Editing a minibinder against a Streptomyces YdeI/OmpD-associated protein

A tryptophan on one of the target's helices gave this site its landmark, a broad aromatic face beside arginine-rich strands and loops. The target was a YdeI/OmpD-associated family protein from Streptomyces caniscabiei, and the binder was a helical protein of 92 residues. Every structure and binding outcome described here was computed rather than measured.

Target: MTGNELDELIVADAAALRAWLLDNHASSPGVWLALTRKGGSVTTLTWQQAVDEGLCFGWIDGQARKRDEGSSWRRFTPRRPRSVWSRRNVDNVARLEAAGL

Starting binder: SGEELELFKEYAELVKEDEAFYGLSVVEMAALMKAGIRYGLSAEQLKILAERGYNVEDYYSEAEKQKANEIQLLIADEKYEEAFEIFEELMQ

Co-folded model of the target and the binder:
Amino acid sequence: MTGNELDELIVADAAALRAWLLDNHASSPGVWLALTRKGGSVTTLTWQQAVDEGLCFGWIDGQARKRDEGSSWRRFTPRRPRSVWSRRNVDNVARLEAAGL
Amino acid sequence: SGEELELFKEYAELVKEDEAFYGLSVVEMAALMKAGIRYGLSAEQLKILAERGYNVEDYYSEAEKQKANEIQLLIADEKYEEAFEIFEELMQ
Repeated sequence: MTGNELDELIVADAAALRAWLLDNHASSPGVWLALTRKGGSVTTLTWQQAVDEGLCFGWIDGQARKRDEGSSWRRFTPRRPRSVWSRRNVDNVARLEAAGL
Repeated sequence: SGEELELFKEYAELVKEDEAFYGLSVVEMAALMKAGIRYGLSAEQLKILAERGYNVEDYYSEAEKQKANEIQLLIADEKYEEAFEIFEELMQ
């Protein structure tokens, strides 16, 4: 398996993330965003702040990767279109696909 | 259970690496994994659901969202048993 390569983005805080999103949200396919961990100093940007800023632009957080002891990378991308399913529908779809894929 | 832990580890390896899960939020990933464990889906079946854009309709409190975030951090650190413990709390 090969992953999609995304640019790495380090911003100082939530205001800087908003500024970046203002300029880039419509054209960028996403970034690996540095987020602070306990004791870290690379940024003050927290996971919750990134989520809140992303909502304004239709961007979401996703997978995490280790960056160092004080920070993580978070996949931060435009939201993909998704179907909404009830739990009962998931059961039906999973059985059909297991049988017929 | 031990069987659920092993299945969770297989899911975690997919979630960490596989493009099928790109563009899913941490709560959407948690919801899919919950459905997978509940219905005994293989890792391949879970991947197919993710590829086809299926979401489980669910509501998550702020506390549950924080748990979903922590699961992803633990998966990134390959601390799968710790991630599963939090995941079990989310299953409640």

At the start, binder Q66 and N69 lay against that tryptophan, target W47. Each step edited the best design so far, called the baseline. Residues below belong to the binder unless marked as the target's.

1. The first step combined E19S, R52S and Q72M. R52, on helix 3, formed a salt bridge with target E97, while loop residue E19 and helix 4 residue Q72 only grazed the target. The variant scored above the start and became the baseline. S52 brushed target W85, S19 had no lasting contact, and M72 stayed near target A64. D18 gained a backbone hydrogen bond with target Q63. A small residue at 52 may have fitted better, but the three edits could not be separated.

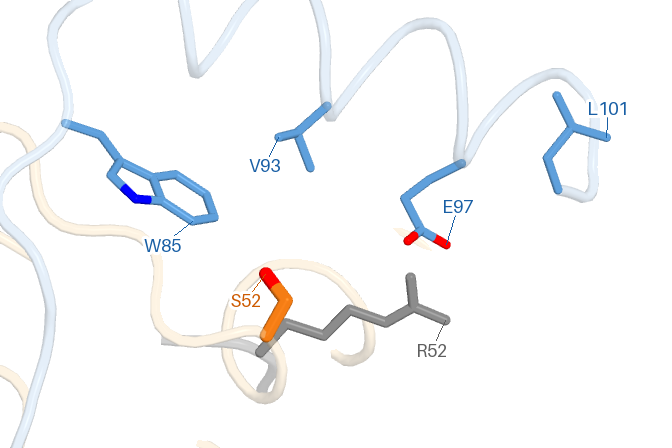
R52S near target W85, V93 and E97, with the old side chain gray, the new one orange and target residues blue. Throughout, dashed lines are the polar contacts of just the one model drawn; the text counts only contacts that most of the models share.

2. Y22H changed a loop tyrosine that rested on target Q63 and R75 and made hydrogen bonds with target N4 and R80. This edit was predicted to strengthen binding and was kept. The binder shifted, and H22 hydrogen-bonded to target Q63 and R75 while still lying against the arginine. The compact polar ring probably suited those partners better. The shift also drew K34 and R38 away from target R87, perhaps easing repulsion.

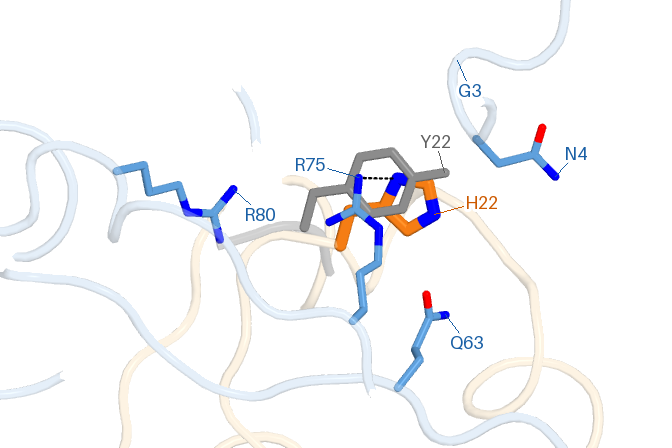
Y22H with target N4, Q63, R75 and R80.

3. Next came V26S and N55Q. V26, on helix 2, sat against target D61 and G62, and loop residue N55 skimmed target R82. The pair scored above the baseline and was carried forward. S26 made side-chain and backbone hydrogen bonds with target D61, and Q55 settled against target R82. A hydroxyl is a natural partner for aspartate, and glutamine reaches farther than asparagine, so either edit could have helped.

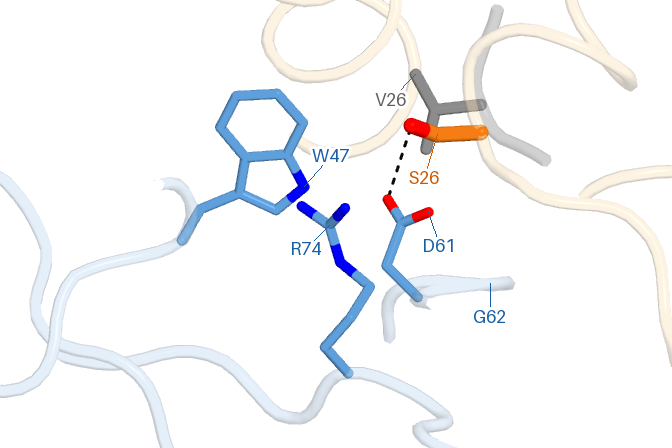
V26S with target W47, D61, G62 and R74.

4. E51A and S52R altered helix 3, where E51 had no steady partner and S52 lightly touched target S83, W85 and N89. The result scored below the baseline. R52 recovered its salt bridge with target E97, but the binder moved and E28 lost its bridge to target R82. Accommodating the long arginine may have cost more than the ion pair returned.

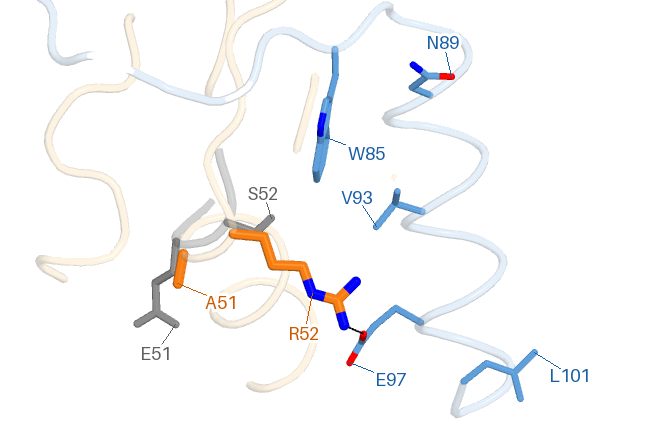
S52R and E51A near target W85, N89, V93 and E97.

5. S52R was then paired with L49I, at another helix 3 position without a lasting contact. These edits were predicted to weaken binding. I49 lay against target W85, V93 and E97, while R52 hardly reached the target. The binder shifted again, breaking the same E28 bridge. Arginine at 52 was the common suspect, though it was never tested alone.

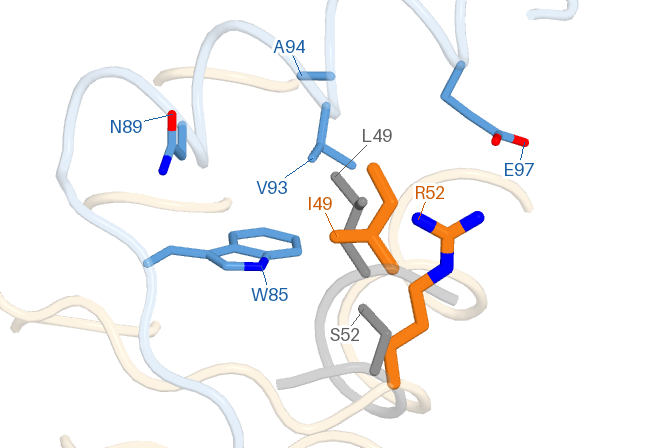
L49I and S52R near target W85, V93 and E97.

6. This step made L24F, E28L and Y39R. On helix 2, E28 bridged to target R79 and R82, and Y39 grazed target L101. Loop residue L24 made only glancing contacts. The variant scored below the baseline. F24 and R39 remained peripheral, and L28 found no partner. Removing an acid from beside two arginines was the likeliest cause.

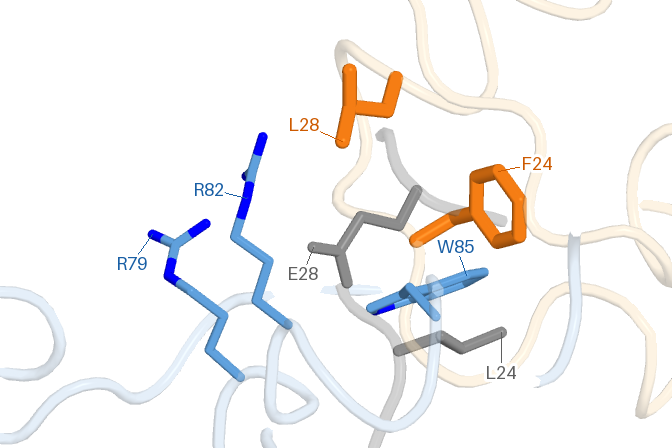
L24F and E28L with target R79, R82 and W85.

7. K65M changed a helix 4 lysine at the edge of target W47, and I86V changed a helix 5 residue with no steady target contact. Predicted binding stayed about level, so the baseline stood. M65 still only brushed the tryptophan and V86 remained unengaged, consistent with neither position contributing much.

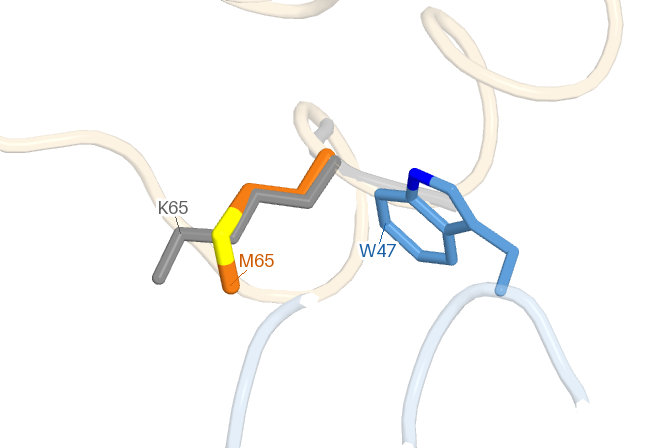
K65M beside target W47.

8. L14K, L41M and L73I came together. L14, on helix 1, grazed target Q63, loop residue L41 rested on target L96, and L73, on helix 4, skimmed target R37, A64, S72 and R74. The combination scored below the baseline. M41 left target L96, and all three new side chains made only faint contacts. These small changes did not clearly explain the drop.

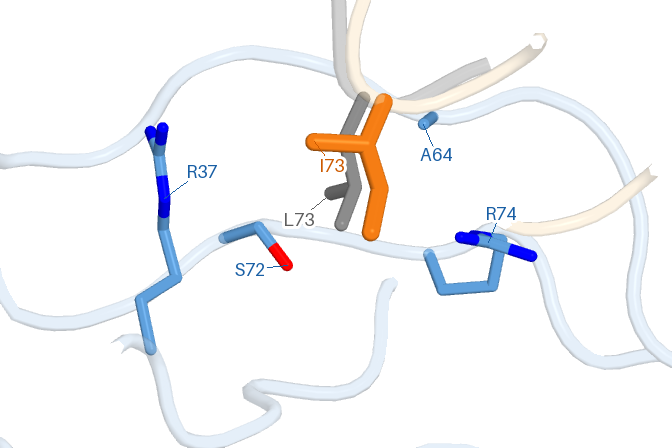
L73I with target R37, A64, S72 and R74.

9. Q55E and L73Y replaced the glutamine lying on target R82 and that same loosely engaged leucine. Together they were predicted to weaken binding. E55 stayed against the arginine without forming a salt bridge. Y73 pressed on target R37, S72 and R74, while L41 and Y54 came away from target L96 and W85. The new charge or the added bulk could have been responsible.

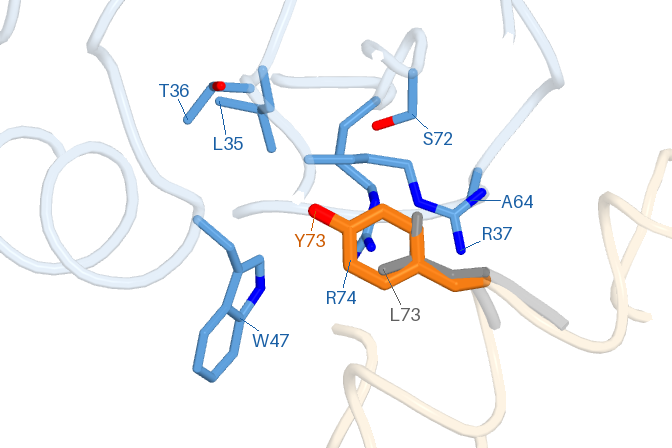
L73Y with target R37, W47, S72 and R74.

10. L73Y was next combined with A76V, which enlarged a helix 4 alanine seated on target strand residues A64 and R65. This design scored below the baseline. Y73 hydrogen-bonded to target S72 and V76 reached target K66, but the binder shifted, separating E28 from target R82 and Q66 from target W47. Extra bulk on this helix face probably disturbed the wider fit.

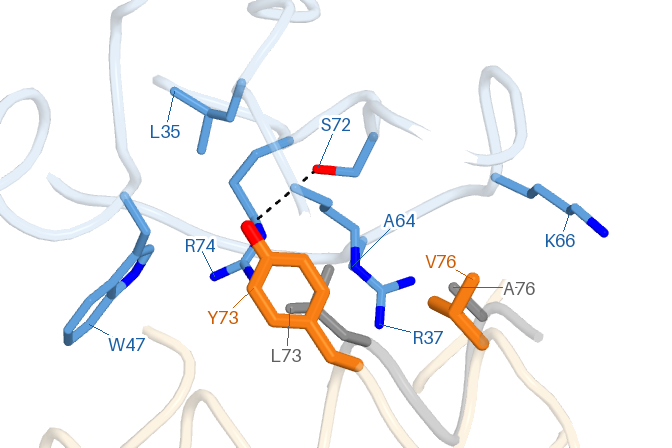
L73Y and A76V with target R37, A64, K66, S72 and R74.

11. L24I and E62Q changed two lightly engaged residues, L24 near target I60 to G62 and R82, and E62, on helix 4, near target Q48. The variant scored about the same as the baseline and was not kept. I24 met target R80 and Q62 hydrogen-bonded to target Q48. Losses elsewhere, including the E28 bridge to target R79, may have offset those gains.

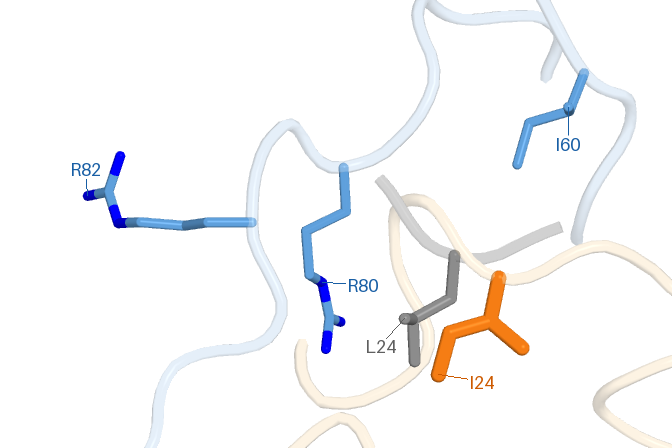
L24I with target I60, R80 and R82.

12. Q45E added a charge on helix 3, where the glutamine had no stable partner. Predicted binding was essentially unchanged, and the baseline stayed. E45 found no partner either. The contacts of L41 with target L96 and Y54 with target W85 disappeared, suggesting that neither was essential or enough to explain earlier drops.

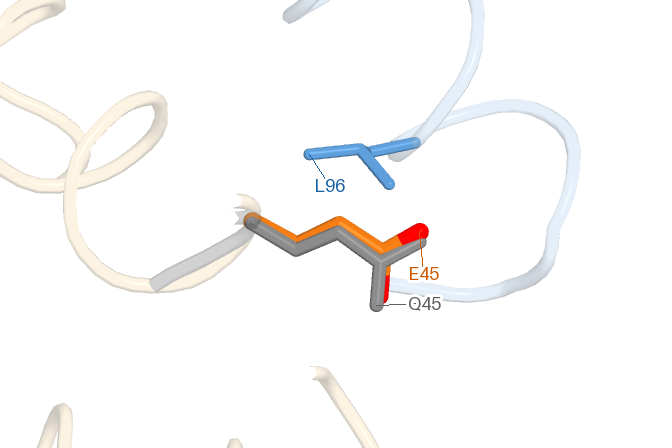
Q45E and target L96, with the old binder laid onto the new pose.

13. K65E reversed the charge beside target W47, and A76G removed the methyl group resting on target A64 and R65. The design scored far below the baseline. E65 remained marginal, G76 only skimmed the strand, and the binder shifted, so that V15, D18 and H22 lost their hydrogen bonds with target Q63. Glycine plausibly cost both packing and helix stability, although K65E could have contributed.

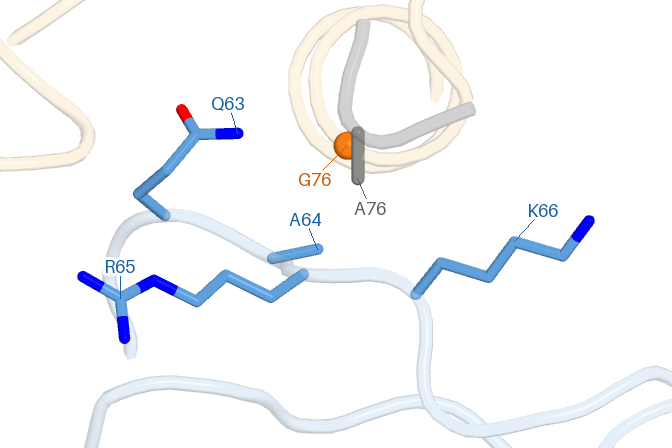
A76G with target Q63, A64, R65 and K66.

14. L41F and A76D replaced the leucine on target L96 and the alanine on the target strand. They were predicted to weaken binding greatly. F41 held no steady contact. D76 stayed against target A64 and R65 and hydrogen-bonded to the backbone of target K66. Stripping water from a carboxylate may have cost more than that bond repaid, but the effect of L41F was not separated out.

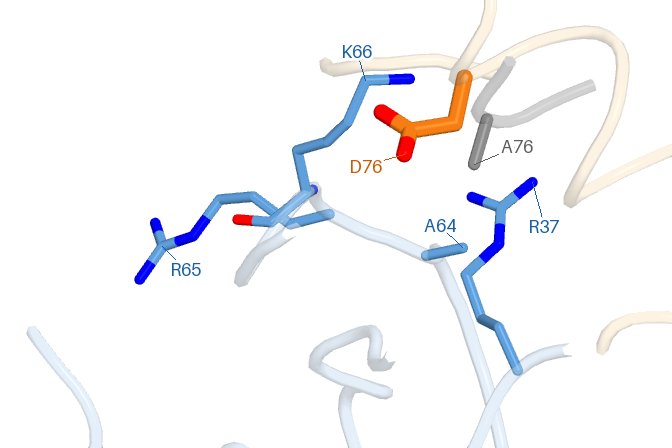
A76D with target R37, A64, R65 and K66.

15. K65M was tried alone, again replacing the lysine that grazed target W47. It scored level with the baseline and was set aside. This time M65 lay against the tryptophan while Q66 lost its contact there, so one interaction may simply have replaced another.

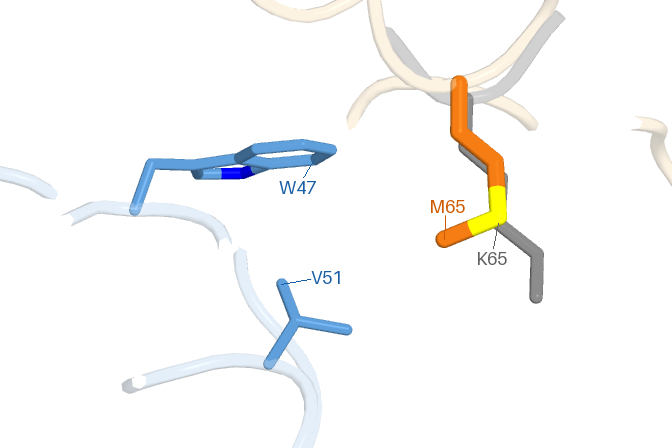
K65M with target W47 and V51.

16. This step made E28P, Q66M and L73K. E28 paired with target R79 and R82, Q66 lay on target W47 and hydrogen-bonded to target Q48, and L73 sat near target R37 and R74. The variant scored far below the baseline. It could not be placed reliably on the target, so no new contacts could be read. A proline in helix 2, lost polar partners and a lysine near arginines were all plausible causes.

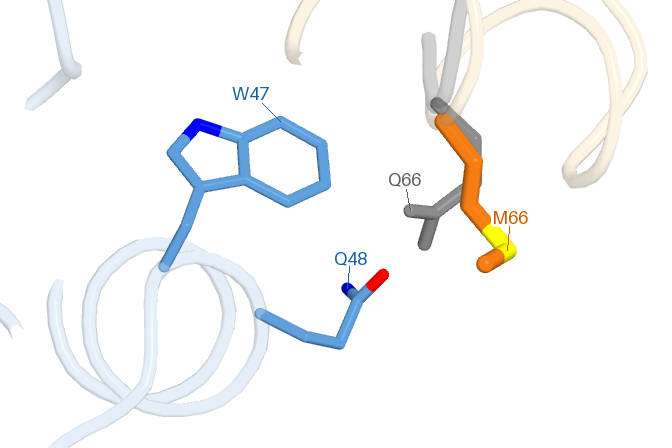
Q66M with target W47 and Q48, the variant laid onto the earlier design's pose.

The best design was the baseline from step 3, carrying E19S, Y22H, V26S, R52S, N55Q and Q72M. It scored far above the start, with a confidently predicted interface.

Final binder: SGEELELFKEYAELVKEDSAFHGLSSVEMAALMKAGIRYGLSAEQLKILAESGYQVEDYYSEAEKQKANEIMLLIADEKYEEAFEIFEELMQ

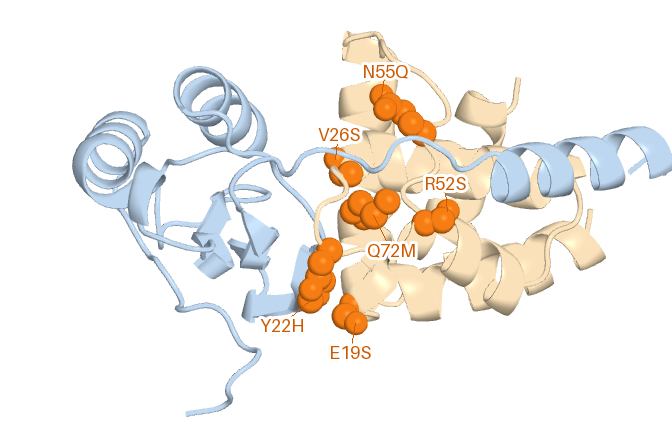
The final complex, with the target pale blue, the binder pale orange and side chains that differ from the start as orange spheres.

For this target, the predictions favored compact polar residues along the strands and adjoining loops. Histidine at 22, bonded to target Q63 and R75, was the only improvement isolated by a single edit. The favored design also had serine at 26 for target D61, glutamate at 28 for target R79 and R82, and glutamine at 55 against target R82. Several unedited residues completed the interface: V15, D18 and M29 around target Q63, N69 at target W47 and R74, and D77 paired with target R37.

On helix 4, the predictions favored keeping glutamine at 66, leucine at 73 and especially alanine at 76. Designs with glycine, valine or aspartate at 76, arginine restored at 52, or no acid at 28 all scored lower, though always alongside other edits. Added local contacts often came without better predicted binding, so the modelled preference was for side chains that fitted their spot and preserved the surrounding polar network.